Mutational analysis of an antibody Fv against a Pseudomonas LprI family protein

The target is a lysozyme inhibitor LprI family protein from Pseudomonas, or possibly one domain of it: MVDYANESYPAWKKSNEDMDKRYKQLMKEAEQEPKKDSASRLASAKDHWERFRADFCRSVSDTYGGAWSSTHESEYRVKLANQFKNIMDDYGW

The starting Fv, with its heavy (HC) and light (LC) chains each numbered sequentially, is: VH: EVQLVESGGGLVKPGGSLKLSCAASGFTSIEYELSWVRQSPEKRLEWVAEVFTSEPYGYYPDTLTGRFTISRDNAKNTLYLEMTSLRSEDTAMYYCASEYLGEEYWGQGTLVTVSA VL: DIVMTQSPSSLAVSVGEKVTMSCRSSQSLNDDEDDPAYLAWFQQKPGQSPKMLIYWASIRYSGVPDRFTGSGSGTDFTLTISSVQAEDLAVYYCKQSLNLPTFGGGTKLEIK

Co-folded model of the target and the binder:
Amino acid sequence: MVDYANESYPAWKKSNEDMDKRYKQLMKEAEQEPKKDSASRLASAKDHWERFRADFCRSVSDTYGGAWSSTHESEYRVKLANQFKNIMDDYGW
Amino acid sequence: EVQLVESGGGLVKPGGSLKLSCAASGFTSIEYELSWVRQSPEKRLEWVAEVFTSEPYGYYPDTLTGRFTISRDNAKNTLYLEMTSLRSEDTAMYYCASEYLGEEYWGQGTLVTVSA
Amino acid sequence: DIVMTQSPSSLAVSVGEKVTMSCRSSQSLNDDEDDPAYLAWFQQKPGQSPKMLIYWASIRYSGVPDRFTGSGSGTDFTLTISSVQAEDLAVYYCKQSLNLPTFGGGTKLEIK
């Protein structure tokens, strides 16, 4: 099982790192906004999104099962991270 | 503030086992990575193991697969590294590290010495 | 595994001098033409844990002074310190994260 997990590591690491770096940039911008709620709302949105991702991706691996369940879970984690990054890239700062 | 504190290092004989701990605090999200990175006496850095907190599986370099197991206790916010079949080349300072919300954090390390 | 090779292994300079050190990878660290290079630089001062200086080959990490500049792409990367300070005494490592992470062997910087 460890060998199969390692196969998904590069894509998972890249997508998650790219997303979190973009989030950090947006958070710096939100902290500079005159409205103090902007940064706290963005942080809350990120936290709720991560809880959504964890539950959804785990449900995928529970559904498919077998030796490749971690790969299926990782594939959805990557897709969701890339989508969130793309949404943040479109943010009108 | 995120803090990482390693413990459990010590002197062991070749073939022995050791379990390292990393006490983590200051994380507010359920999604972050925790990893072990070791530094040899020759100052070489080597990534040893990693887990994402939402995953049940750990990641390891091929040379360490089967000898090292990373695990976590989310209730205690503690990361573990269980090392078995230890060899002299496993002698190193073992650091716990994390990438969290685009920031990088390291502990101070715990020393493992494998010597006859 | 991606092999990371740093040069020189050590050097000694005086305060105020410019320093350049090299990191080469066994394969390109740009996944796609439009992606950044997944190369980071770390500084480790005596008795301390490593600290990130540069990520994505050229982006300064939070709080890193402007005198540190990363450059390069593909397989060839450079860290430059434009005017060395006494506190820059450290070993400098490159790390790739395109695949299972690997580090270079380090470049030790000494201050005369």

All structures and binding effects described here are computed predictions, and none has been measured.

Following HC E31D, the Fv is predicted to bind about as strongly as before. HC Glu31 rests against target Glu50, and the shorter aspartate keeps this contact while adding salt bridges to target Arg53 and Arg77. The loss of a backbone hydrogen bond between HC Ser54 and target Arg58 may offset that gain. The starting design remains the template, the best design so far, on which each mutant is built.

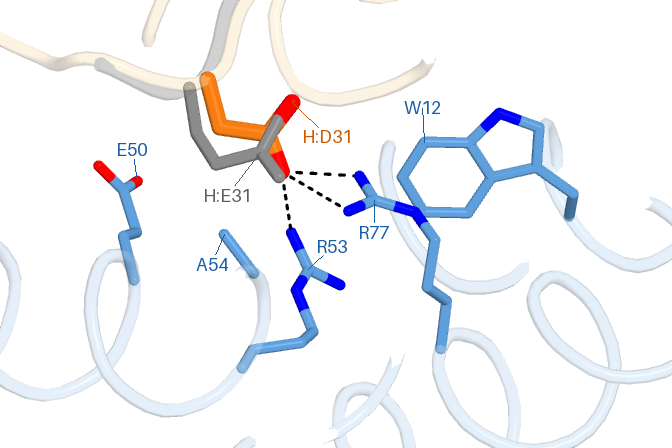
HC E31D, with the old side chain in gray, the new in orange, and target residues including Glu50, Arg53 and Arg77 in blue. These views use one predicted model apiece and draw its polar contacts as dashes; a bond that most other predictions lack is treated as absent in the text.

With HC Y59F and HC L101F, the complex is expected to form about as readily. HC Tyr59 lies against target Ala5 and Tyr9, whereas phenylalanine meets Ser8, Tyr9 and Trp12, suggesting that the hydroxyl is dispensable. HC Phe101 keeps the leucine's contact with target Tyr23 and also reaches Lys46. Neither mutation is retained.

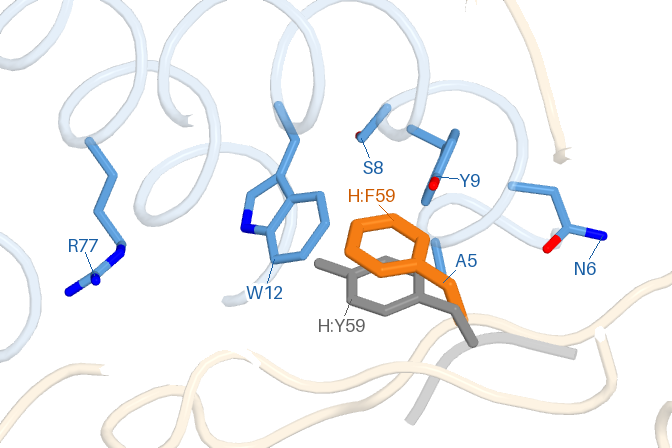
HC Y59F beside target Ala5, Ser8, Tyr9 and Trp12.

Once HC Y59N is introduced, the predicted interaction weakens greatly, and the mutant is discarded. It cannot be placed reliably on the target, so its contacts are unknown. A small polar amide probably cannot replace the ring that covers target Ala5 and Tyr9.

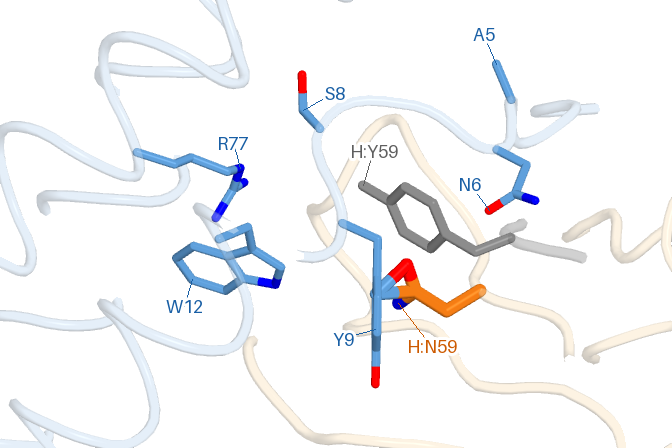
HC Y59N with target Ala5, Asn6 and Tyr9.

As far as predicted binding goes, pairing HC E31D with HC Y57F is neutral, and the template stands. HC Asp31 again bridges to target Arg53 and Arg77, this time without packing against Glu50. HC Phe57 extends the tyrosine's contact with target Ser70 to Ala5 and Glu73, while LC Tyr38 loses its packing against target Asp18.

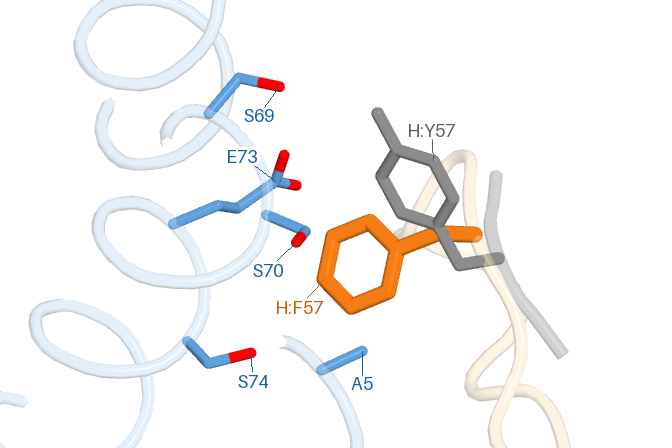
HC Y57F beside target Ala5, Ser70 and Glu73.

Following HC S29F and LC L100M, the Fv is predicted to bind more weakly, and both are dropped. In the template, HC Ser29 only grazes target Asp47 and Glu50, and LC Leu100 sits against target Asn6 and Tyr9. The mutant has no dependable binding geometry, so the cause could be a bulky ring near acidic residues, the loss of the branched leucine, or both.

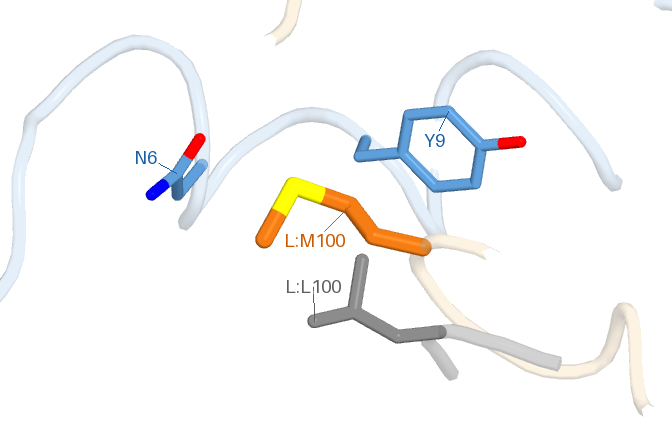
LC L100M with target Asn6 and Tyr9.

Upon introduction of HC P56S and HC Y57F, the complex is expected to form more readily, and this mutant becomes the template. HC Pro56 leans on target Arg58, whereas serine hydrogen-bonds to target Glu73 through both backbone and side chain. HC Phe57 again adds target Ala5 and Glu73 to its Ser70 contact. Elsewhere, HC Tyr100 gains hydrogen bonds to target Lys46 and Glu50, and HC Glu99 leaves both the like-charged target Glu17 and its partner Lys21. Since Y57F was part of a neutral pair, the serine's donors, which proline lacks, plausibly matter, although P56S is not tested alone.

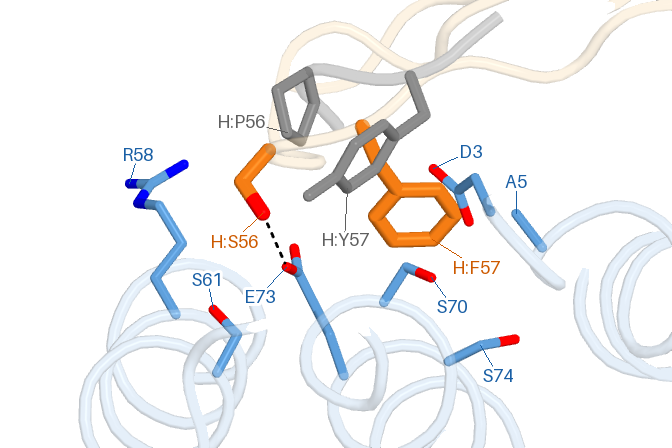
HC P56S and HC Y57F among target Ala5, Arg58, Ser61, Ser70 and Glu73.

Once HC F52L and LC Y38L are introduced, the modelled interaction strengthens, and both enter the template. HC Leu52 keeps the phenylalanine's contact with target Trp12 but releases Lys13. LC Leu38 lies against target Glu17, where the tyrosine touched Lys14 and hydrogen-bonded to Asp18. HC Glu99 gains a salt bridge to target Lys13, and HC Glu33 meets target Trp12, though it also nears Glu17. Smaller side chains may let this helix settle better, but the two contributions cannot be separated.

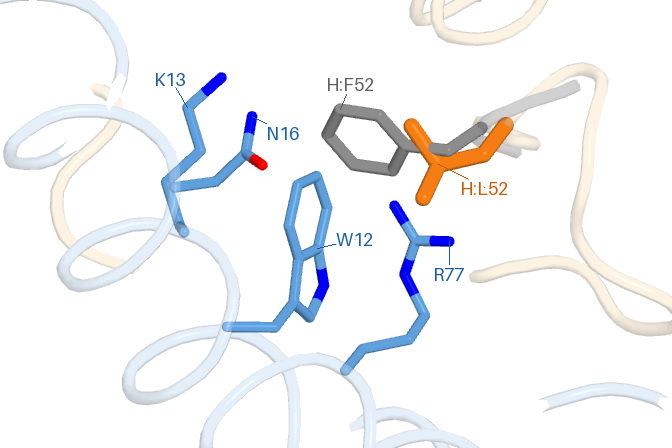
HC F52L beside target Trp12, Lys13, Asn16 and Arg77.

For predicted binding, the combination of HC I30T and LC Y55E is detrimental and is not kept. HC Ile30 packs against target Glu50 and Arg51, whereas threonine finds no lasting partner. LC Glu55 replaces the tyrosine's hydrogen bond to target Lys24 with a salt bridge. HC Ser29 loses its hydrogen bond to target Glu50, and HC Glu31 its bridges to target Arg53 and Arg77, so a loosened CDR-H1 may outweigh the new charge pair.

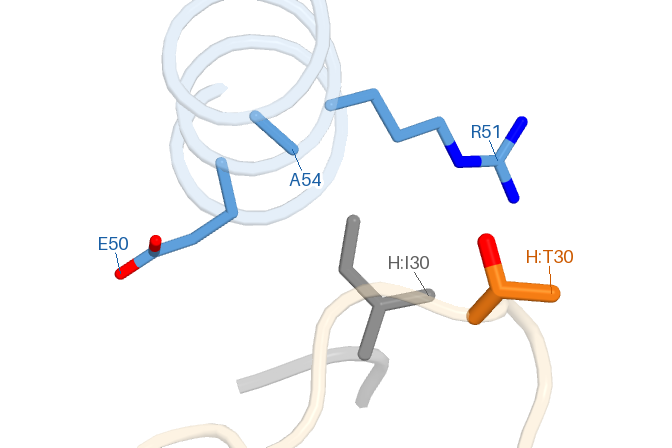
HC I30T beside target Glu50, Arg51 and Ala54.

Following LC L98Y, the Fv is predicted to bind more strongly, and the mutation joins the template. The leucine only brushes target Pro10 and Lys13, and the tyrosine only Pro10. LC Trp56 gains packing against target Asp20, but the contacts do not clearly explain the improvement.

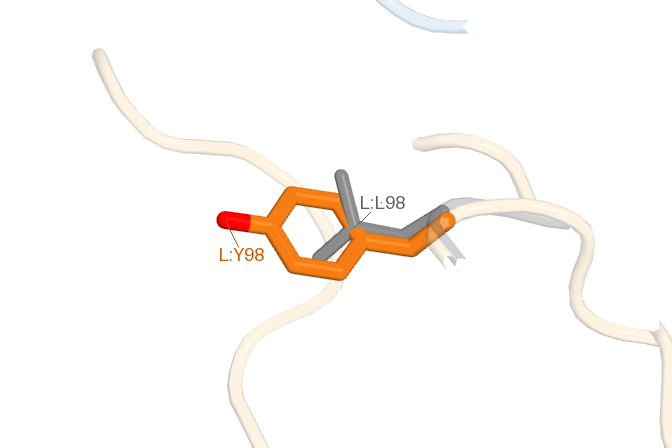
LC L98Y, with no target residue near enough to be drawn.

With HC S54T, the complex is expected to form about as readily, leaving the template unchanged. Both residues touch target Ala54 and hydrogen-bond to Arg77 and, through the backbone, to Arg58. The extra methyl group appears to add nothing.

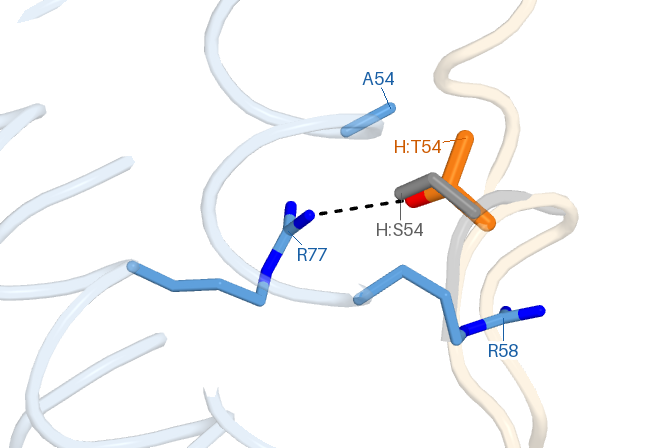
HC S54T beside target Ala54, Arg58 and Arg77.

Once HC S54T is combined with LC S97T, the predicted interaction persists essentially unaltered, and neither is adopted. HC Thr54 keeps target Ala54 and Arg77 but lacks the backbone bond to Arg58. LC Thr97 packs against target Lys13, where serine merely skirted Tyr9 and Lys13, while HC Glu50 loses its hydrogen bond and packing with target Tyr9.

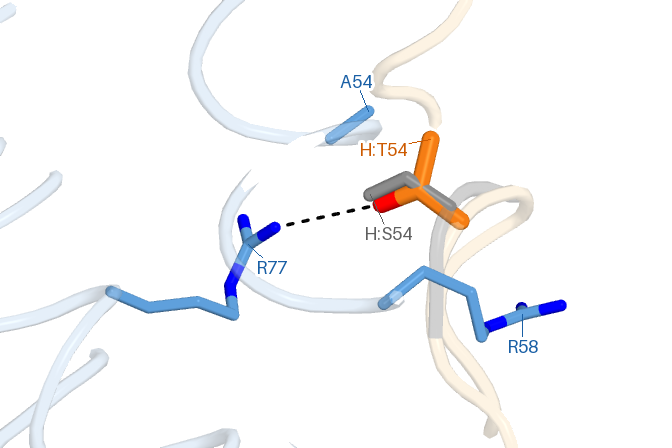
HC S54T with target Ala54, Arg58 and Arg77 around it.

As far as computed binding goes, LC N30Q with LC S97T is neutral, so the template stays. Neither amide at LC position 30 engages the target consistently. LC Thr97 again presses against target Lys13, and HC Glu50 again lets go of target Tyr9.

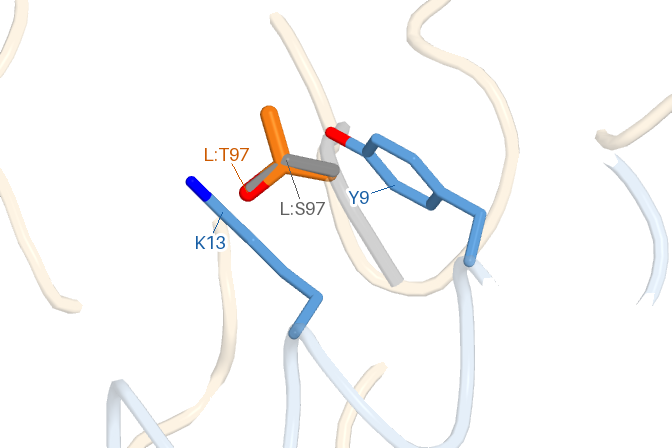
LC S97T beside target Tyr9 and Lys13.

Following LC S97T alone, the Fv is predicted to bind about as strongly as before, and the mutation is set aside. The firmer contact with target Lys13 recurs, while HC Glu50 stops packing against target Tyr9. The added methyl group seems to trade one contact for another.

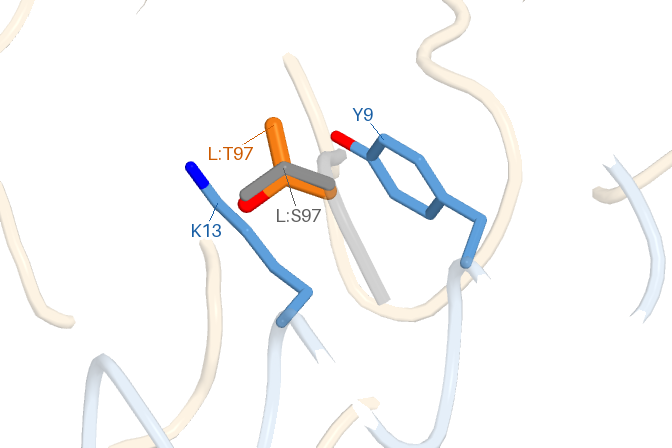
LC S97T with target Tyr9 and Lys13.

Upon LC L38W, the complex is expected to form less readily, so leucine stays. Tryptophan adds target Lys14 to the leucine's Glu17 contact, and HC Glu50 gains a salt bridge to target Lys13. However, the bridges from HC Glu99 to target Lys13 and from HC Glu103 to target Lys24 disappear, as does the packing of HC Ile30 against target Glu50. The large indole may disturb how the heavy chain sits.

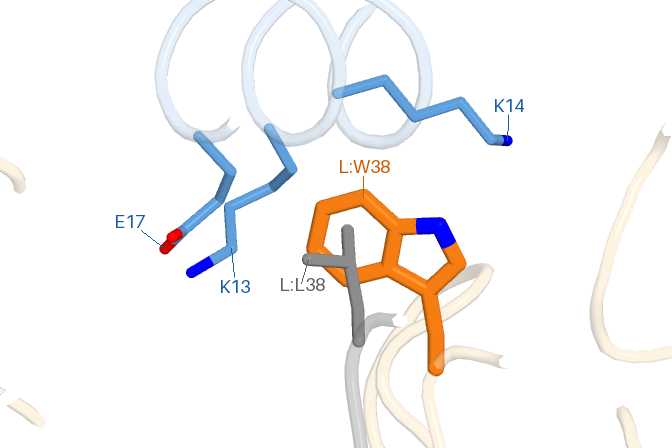
LC L38W beside target Lys13, Lys14 and Glu17.

Once HC S54T and LC E33D are introduced, the modelled interaction remains much the same, and neither is carried forward. HC Thr54 holds target Ala54 and Arg77 without the serine's backbone bond to Arg58. Neither acid at LC position 33 has a stable partner on the target.

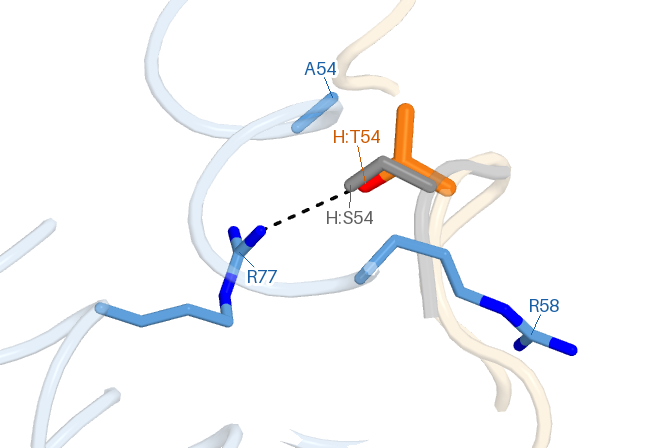
HC S54T near target Ala54, Arg58 and Arg77.

In terms of predicted binding, HC F57H is neutral, and the template keeps phenylalanine. Histidine preserves the packing against target Ala5 and Ser70 but not Glu73, which also loses its hydrogen bond from HC Ser56. The position appears to accept rings of differing polarity.

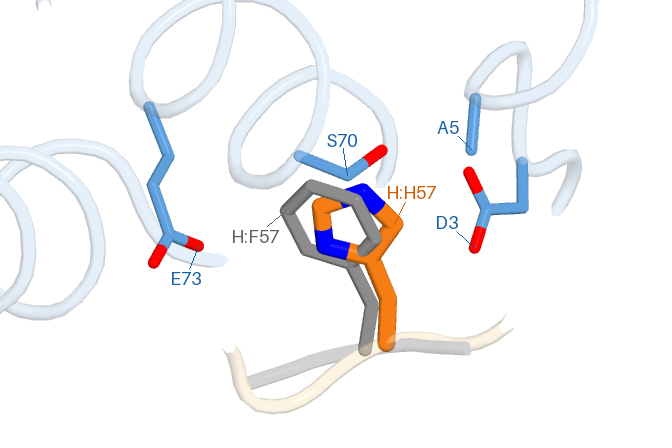
HC F57H beside target Ala5, Ser70 and Glu73.

Following HC Y59S and LC L38N, the Fv is predicted to bind more weakly, and the mutant is rejected. HC Ser59 gives up the tyrosine's contacts with target Ala5 and Tyr9, and LC Asn38 exchanges packing against target Glu17 for a hydrogen bond to Lys21. The Fv shifts, bringing HC Phe57 onto target Trp12 and Ser74 and drawing HC Ile30 off target Glu50. The result fits a need for a ring at HC position 59, although either mutation could contribute.

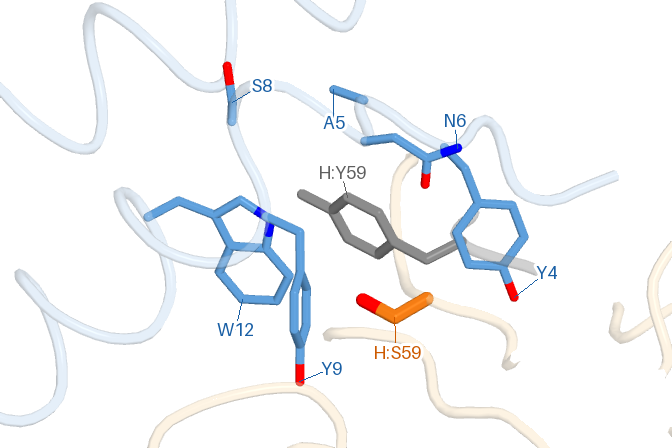
HC Y59S beside target Ala5, Tyr9 and Trp12.

With HC G58R and LC Y55R, the complex is expected to form far less readily, and neither is kept. HC Gly58 scarcely reaches target Ala5, and arginine only skims Asp3 and Ala5. LC Arg55 abandons the tyrosine's hydrogen bond to target Lys24 and pairs with Glu17, close to the like-charged Lys13. HC Ser29 and Ile30 lose their contacts with target Glu50, and HC Glu31 its bridge to target Arg53. Added bulk and positive charge near a lysine-rich helix are plausible causes.

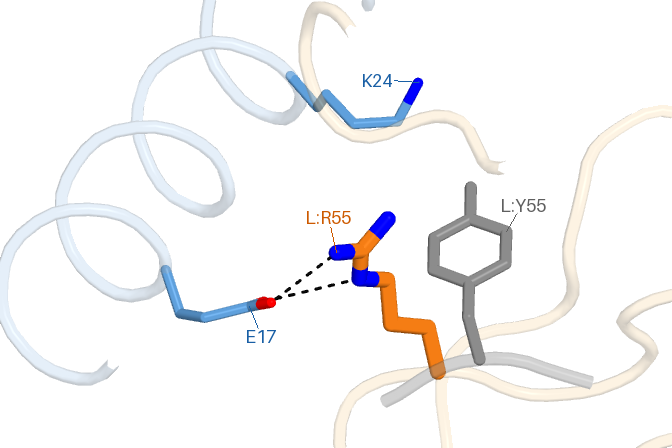
LC Y55R with target Glu17 and Lys24.

The best design overall carries HC F52L, P56S and Y57F with LC Y38L and L98Y, and is predicted to bind far more strongly than the starting Fv: VH: EVQLVESGGGLVKPGGSLKLSCAASGFTSIEYELSWVRQSPEKRLEWVAEVLTSESFGYYPDTLTGRFTISRDNAKNTLYLEMTSLRSEDTAMYYCASEYLGEEYWGQGTLVTVSA VL: DIVMTQSPSSLAVSVGEKVTMSCRSSQSLNDDEDDPALLAWFQQKPGQSPKMLIYWASIRYSGVPDRFTGSGSGTDFTLTISSVQAEDLAVYYCKQSYNLPTFGGGTKLEIK

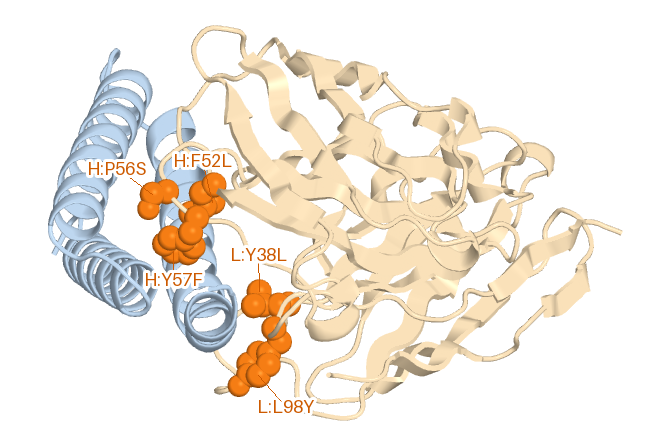
The final complex, with the target in pale blue, the Fv in pale orange, and side chains that differ from the start as orange spheres.

The predictions favor a binder that meets this target's basic residues with acids. HC Glu33 and Glu99 pair with target Lys13, LC Asp35 with target Lys14, HC Glu103 with target Lys24, HC Glu31 with target Arg53 and Arg77, and HC Glu55 with target Arg77. Around target Tyr9, they favor an aromatic ring at HC position 59, accompanied by the nonpolar LC Leu100 and Pro101. Near target Glu73, the preferred combination is a small hydrogen-bond donor at HC position 56 and a ring at 57. Leucines at HC position 52 and LC position 38 are favored as a pair, as is tyrosine at LC position 98, for reasons that remain unclear.

The same predictions argue against small polar residues at HC position 59 and tryptophan at LC position 38. On the weaker evidence of paired mutations, they also discourage replacing HC Ser29, HC Ile30 or LC Leu100, placing either charge at LC position 55, and putting arginine at HC position 58. Conservative exchanges at HC positions 31 and 54 and LC positions 30, 33 and 97 leave predicted binding largely unchanged.